# Reshaping an antibody against a bacterial DUF4911 protein

The starting design was an antibody Fv whose heavy chain (HC) sat on the strands of a bacterial DUF4911 domain-containing protein, while its light chain (LC) reached a neighbouring helix.

Target: MVPTEKTKKFLLNKEGIGFFKAILESYEDVGVFSVLDGKKGLIEVIYPGCFEKDLLAIIDDMGRYALVFKEVDGD

Starting design: VH: QVQLQQSGTELMRPGASVKISCKAFGYTSEPEEINWMKQRPGQGLDWIGYIFLDFDLKTNNRKFKGKATLTVDRSSSTAYMELSSLTSEDSAVYYCARMALYDLYFDYWGQGTLVTVSA VL: DIVLTQSPTYLAVSLGQRATISCRASESVIKYGNDFLHWYQQKPGQPPKLLIYRASNLASGIPARFSGSGSRTDFTLTINPVETDDVATYYCQQSARDPITFGSGTKLEIK

All structures and binding effects here were computed, not measured. Numbering runs sequentially along each chain, and residues without an HC or LC label belong to the target.

HC P31, HC F52, HC F55 and HC Y102 surrounded the target's hydrophobic L11. Salt bridges joined HC E33 to K70 and HC D54 to K40, while LC Y32 rested against I59, D60 and F69. Each mutant was compared with its parent, the best design so far.

## 1. HC E33R, M99N, Y102M

HC E33R replaced K70's salt-bridge partner, HC M99N another K70 contact, and HC Y102M a ring touching L11, L12, N13 and V68. The mutant was predicted to impair binding. No reliable pose emerged, but arginine may have repelled K70.

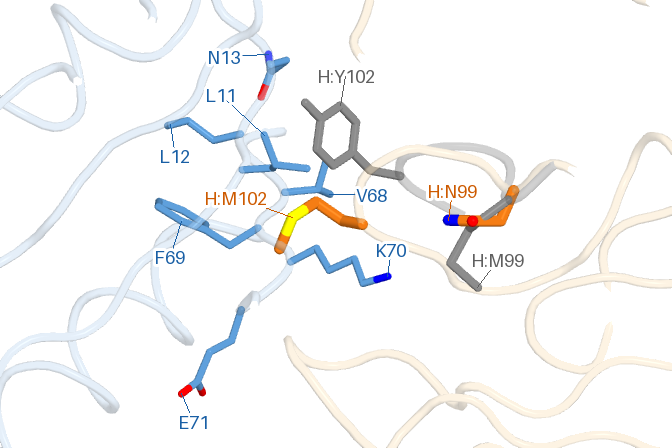
HC Y102M and M99N overlaid on the parent's pose, with old side chains gray, new ones orange and target residues, including L11 and K70, blue. Here and below, any dashes link polar atoms that lie close in one sampled model; some don't hold up in repeat predictions, and the text doesn't count them.

## 2. HC M99L, Y102E; LC D98R

HC M99L and HC Y102E revisited the contacts with K70 and the L11 patch, while LC D98R changed a residue with no steady partner. Together they were predicted to be harmful. The pose was too uncertain to show why.

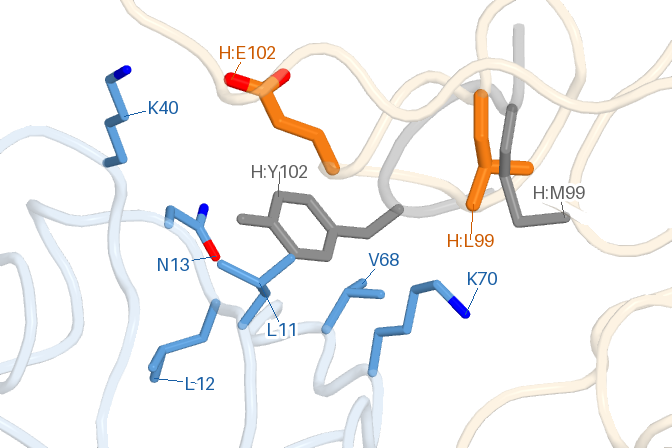
HC Y102E and M99L near L11, N13, V68 and K70.

## 3. HC Y50L, Y102G; LC K31H

HC Y50L replaced a tyrosine hydrogen-bonded to D73's backbone, HC Y102G the ring beside L11, and LC K31H a lysine grazing D60. This was predicted to diminish binding. No dependable pose resulted, though glycine plausibly left the loop too flexible.

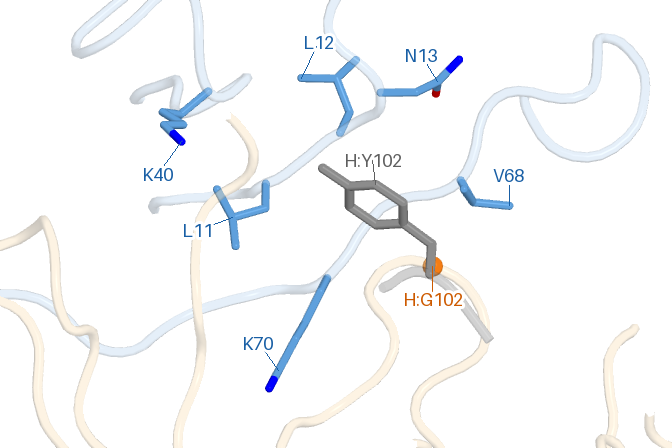
HC Y102G overlaid on the parent's pose beside L11, L12 and N13.

## 4. HC F55W, L101F; LC G33F

HC F55W enlarged a ring lying against L11, D37, K40 and L42. HC L101F replaced a leucine skimming L11 and K70, and LC G33F a glycine just reaching D60. The mutant was predicted to boost binding greatly and became the parent.

HC W55 kept those neighbours and added a hydrogen bond to D37, which suits its ring NH. HC F101 covered L11, L12, V68 and K70, while LC F33 lay against D61, G63 and R64. Broader packing probably helped, though no single substitution could be credited.

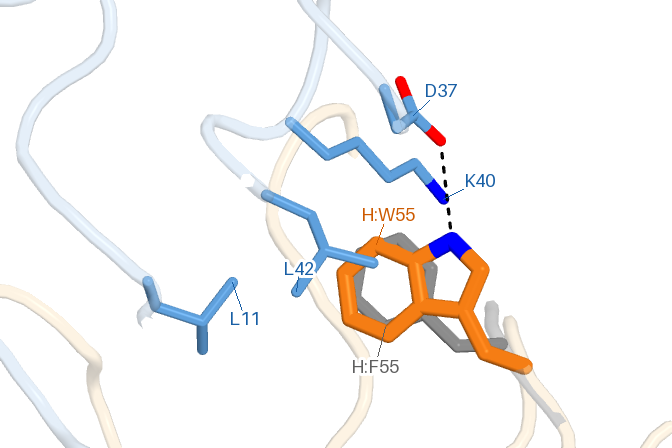
HC F55W among L11, D37, K40 and L42.

## 5. HC P31A, Y50I; LC F33A

HC P31A altered a contact with L11 and K40, HC Y50I a ring now only brushing K70 through D73, and LC F33A the ring on the helix. These were predicted to be very harmful. HC I50 met K70, but HC A31 lost K40, LC A33 hardly reached the helix, and HC E33's salt bridge disappeared. Any of these losses could have mattered.

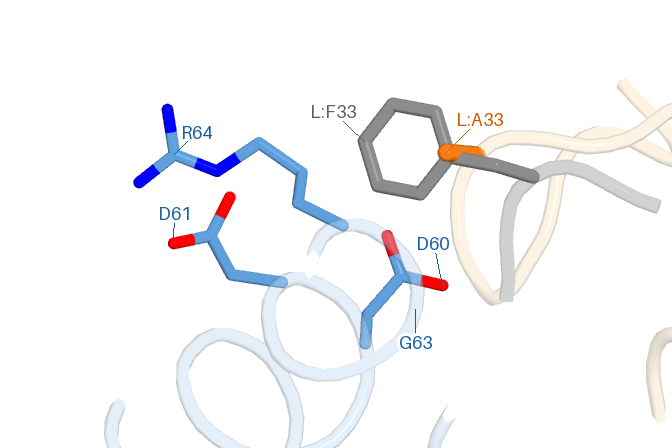
LC F33A beside D60, D61, G63 and R64.

## 6. HC W55F, M99L; LC F33G

HC W55F exchanged D37's hydrogen-bond partner, HC M99L a K70 contact, and LC F33G the ring over G63. The combination was predicted to impair binding severely. HC L99 still met K70, but HC F55 lost D37 and L42, and LC G33 merely grazed D60, making the reversions the likelier causes.

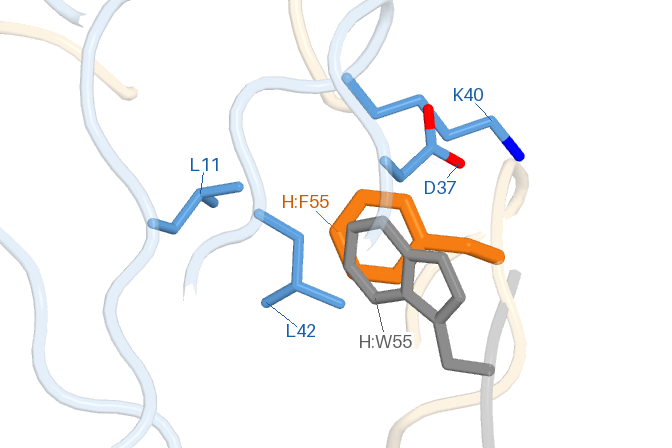
HC W55F with L11, D37, K40 and L42.

## 7. HC W55N; LC Y32S

HC W55N replaced the ring spanning L11 and D37, and LC Y32S a tyrosine touching I59, D60, V68 and F69. The pair was predicted to diminish binding sharply. The pose was unresolved; perhaps these short side chains could not span the same surfaces.

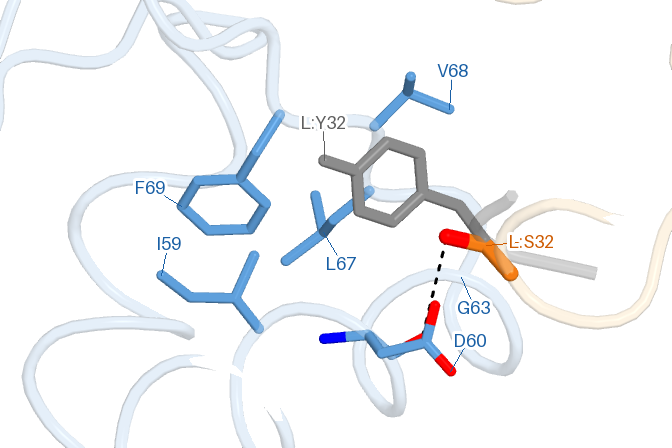
LC Y32S near I59, D60, V68 and F69.

## 8. HC F101L; LC F33G, D98E

HC F101L changed the ring covering L11, L12, V68 and K70, LC F33G the helix contact, and LC D98E an unengaged aspartate. This was predicted to be harmful. LC E98 gained a salt bridge to K70, but HC L101 kept only K70 and LC G33 left the helix. The charge pair apparently could not repay the lost packing.

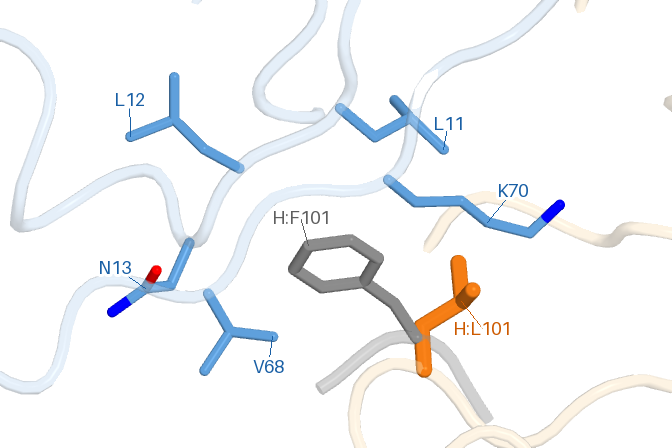
HC F101L beside L11, L12, V68 and K70.

## 9. HC Y50D, K58A

HC Y50D and HC K58A changed residues lightly touching the target's tail, between K70 and D75. They were predicted to impair binding substantially. HC D50 grazed K70, HC A58 had no lasting contact, and HC L57 lost K9 and L42. Extra negative charge may have suited the acidic tail poorly.

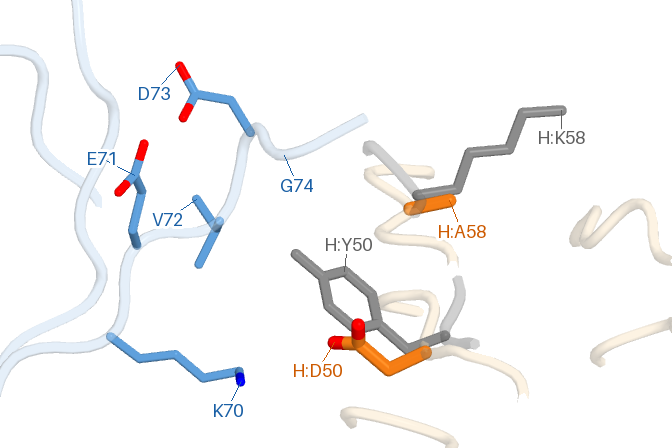
HC Y50D and K58A along K70 through G74.

## 10. HC F52Y, D54V, L57K

HC F52Y altered a contact with L11 and V72, HC D54V the salt bridge to K40, and HC L57K a contact with K9, L42 and V72. The set was predicted to be highly harmful. No trustworthy pose emerged, but losing an acid and adding a lysine near target lysines was probably unfavourable.

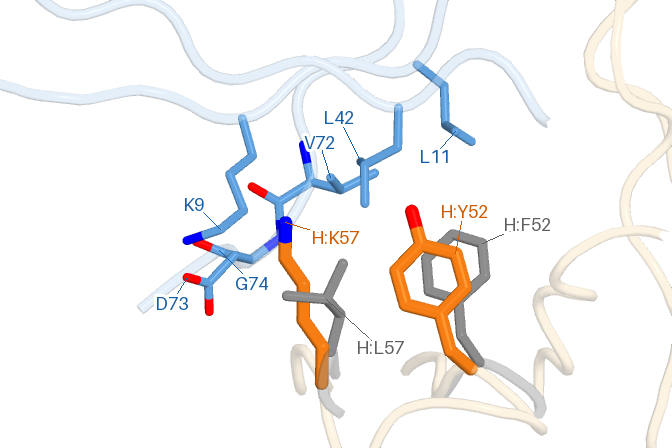
HC L57K and F52Y overlaid on the parent's pose near K9, L11, L42 and V72.

## 11. HC E32Q, M99L, Y102E

HC E32Q changed a residue without steady contacts, HC M99L one against K70, and HC Y102E a ring now touching N13, A66 and V68. This mutant was predicted to improve binding and became the parent.

HC Q32 stayed unengaged, HC L99 kept K70, and HC E102 hydrogen-bonded to N13 while retaining V68. The latter two substitutions had also appeared in the unfavourable mutant 2, so the result presumably depended on the surrounding interface or the accompanying substitution.

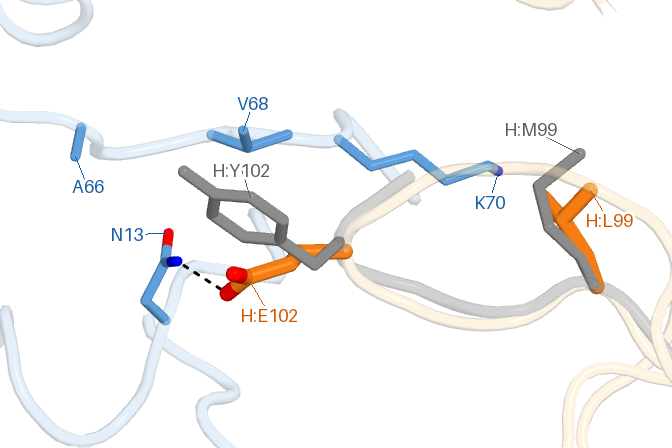
HC Y102E and M99L with N13, A66, V68 and K70.

## 12. HC D54K, L57N, F101W

HC D54K reversed the charge paired with K40, HC L57N changed the leucine against K9, L42 and V72, and HC F101W enlarged the ring over L11. These were predicted to diminish binding greatly. With the pose uncertain, repulsion from K40 was only one plausible cause.

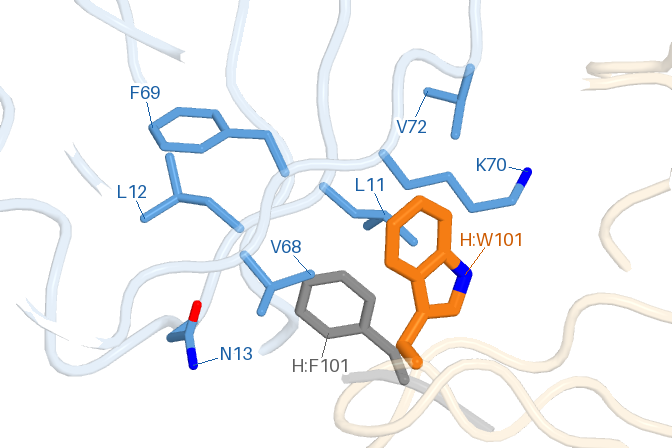
HC F101W overlaid on the parent's pose near L11, L12, V68 and K70.

## 13. HC S29R, F101M, L104S

HC S29R replaced a serine skimming K39 and K40, HC F101M the ring over L11 and V68, and HC L104S a leucine brushing K70. The mutant was predicted to be very harmful. The antibody adopted a different pose, with HC M101 meeting Y27 and Y65, suggesting weaker anchoring at the original site.

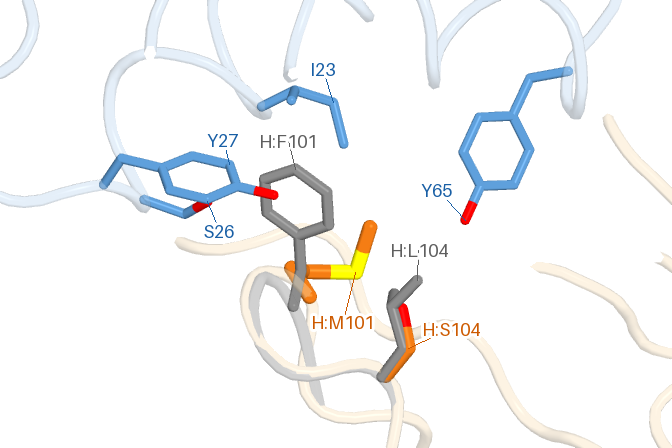
HC F101M and L104S near Y27 and Y65, with the parent overlaid on the new pose.

## 14. HC W55F, E102Y; LC F33N

HC W55F and HC E102Y replaced the hydrogen-bond partners of D37 and N13, and LC F33N the ring on G63 and R64. This was predicted to impair binding strongly. Both HC positions still touched those partners but lost the bonds, and LC N33 only skimmed the helix. Polar and packing losses probably combined.

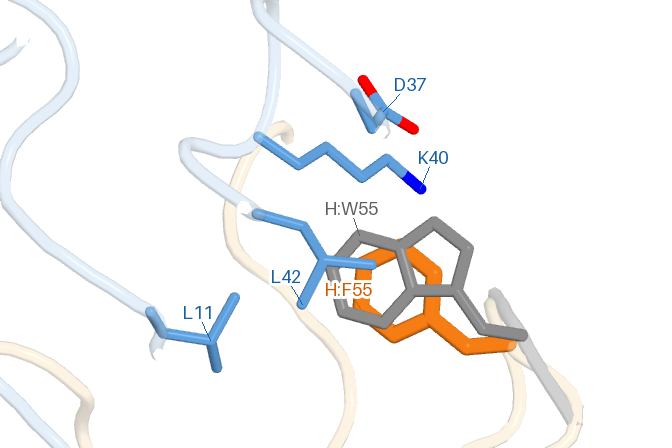
HC W55F facing L11, D37, K40 and L42.

## 15. HC F52R; LC Y32F

HC F52R changed the ring on L11 and V72, and LC Y32F a tyrosine hydrogen-bonded to F69's backbone. The pair was predicted to be severely harmful. No clear pose formed; either charge on a hydrophobic patch or the missing hydroxyl could have been responsible.

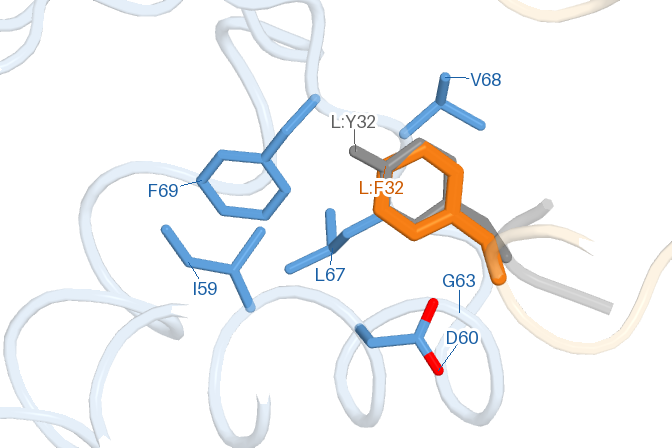
LC Y32F near I59, D60, V68 and F69.

## 16. HC S29V, Y50L; LC F36V

HC S29V and HC Y50L altered faint contacts with the K40 loop and the tail, respectively, and LC F36V a ring against V68. They were predicted to diminish binding greatly. HC L50 grazed only K70 and LC V36 lost V68, modest changes that did not fully explain so large an effect.

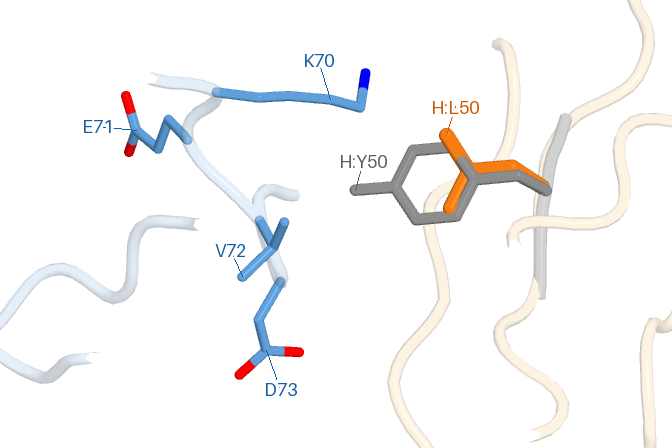
HC Y50L beside K70 through D73.

## 17. HC E30D; LC Y32Q

HC E30D shortened an acid grazing K40, and LC Y32Q replaced the tyrosine against I59, D60, V68 and F69. The pair was predicted to be helpful and was carried forward.

HC D30 remained peripheral. LC Q32 hydrogen-bonded to the backbones of I59, L67 and F69, while its own backbone bonded to D60. Glutamine's amide can both donate and accept hydrogen bonds, which likely suited this exposed backbone, although the substitution was never tested alone.

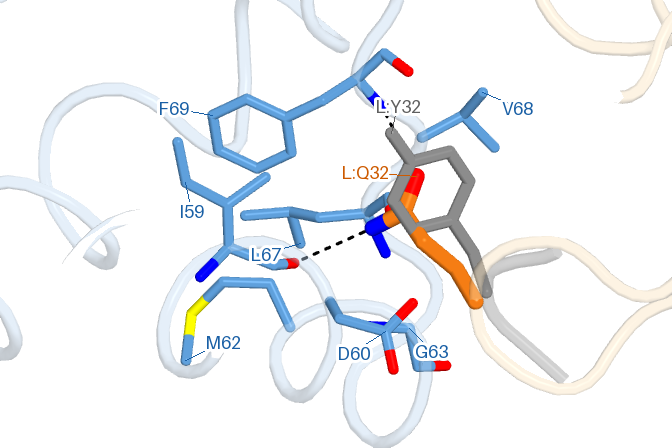
LC Y32Q among I59, D60, L67 and F69.

## 18. HC K58N, F101M, L104G

HC K58N and HC L104G changed glancing contacts with D73 and K70, and HC F101M the ring on L11, L12 and V68. This was predicted to impair binding. HC M101 kept both leucines, but it and HC E102 lost V68, hinting that a ring filled this patch better.

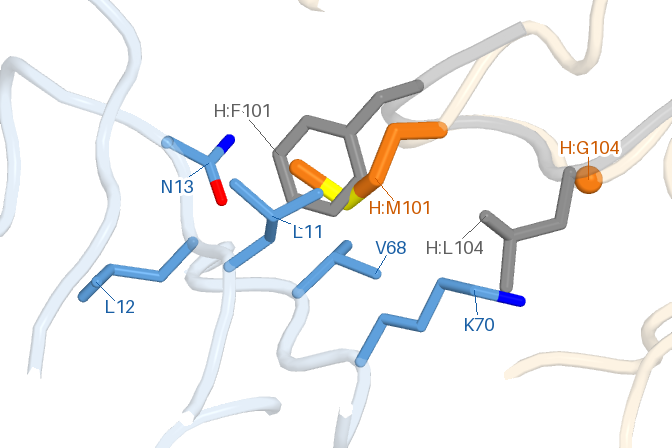
HC F101M and L104G near L11, L12, V68 and K70.

## What the predictions favoured

Mutant 17 was the best overall and was predicted to improve binding greatly over the start. It carried HC E30D, E32Q, F55W, M99L, L101F and Y102E, plus LC Y32Q and G33F.

Final design: VH: QVQLQQSGTELMRPGASVKISCKAFGYTSDPQEINWMKQRPGQGLDWIGYIFLDWDLKTNNRKFKGKATLTVDRSSSTAYMELSSLTSEDSAVYYCARLAFEDLYFDYWGQGTLVTVSA VL: DIVLTQSPTYLAVSLGQRATISCRASESVIKQFNDFLHWYQQKPGQPPKLLIYRASNLASGIPARFSGSGSRTDFTLTINPVETDDVATYYCQQSARDPITFGSGTKLEIK

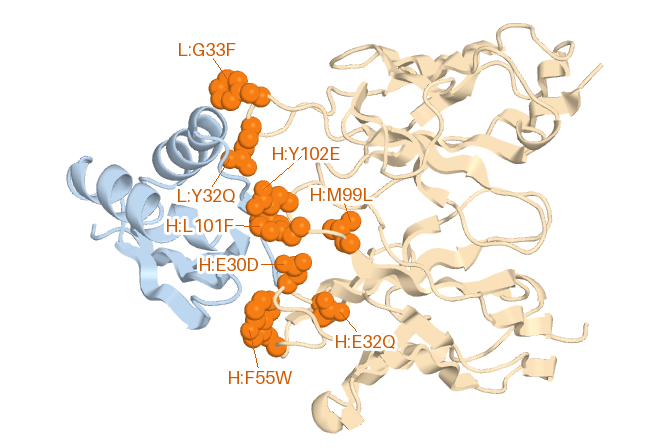
The final complex, with the target pale blue, the antibody pale orange and substituted side chains as orange spheres.

Because substitutions came in groups, individual preferences remained inferences. The predictions favoured aromatic cover around L11: phenylalanine at HC 52 and HC 101, and tryptophan at HC 55, which also bonded to D37. On the helix side, they favoured phenylalanine at LC 33 and, at LC 32, a polar side chain long enough to reach the target's backbone, preferably glutamine.

Acids at HC 33 and HC 54 complemented K70 and K40, glutamate at HC 102 could engage N13, and HC Y50 and HC L57 supported the edge near the tail. The predictions argued against shrinking the rings at HC 50, HC 55, HC 101 or LC 33, and against placing positive charge beside the target's lysines or on its hydrophobic patch.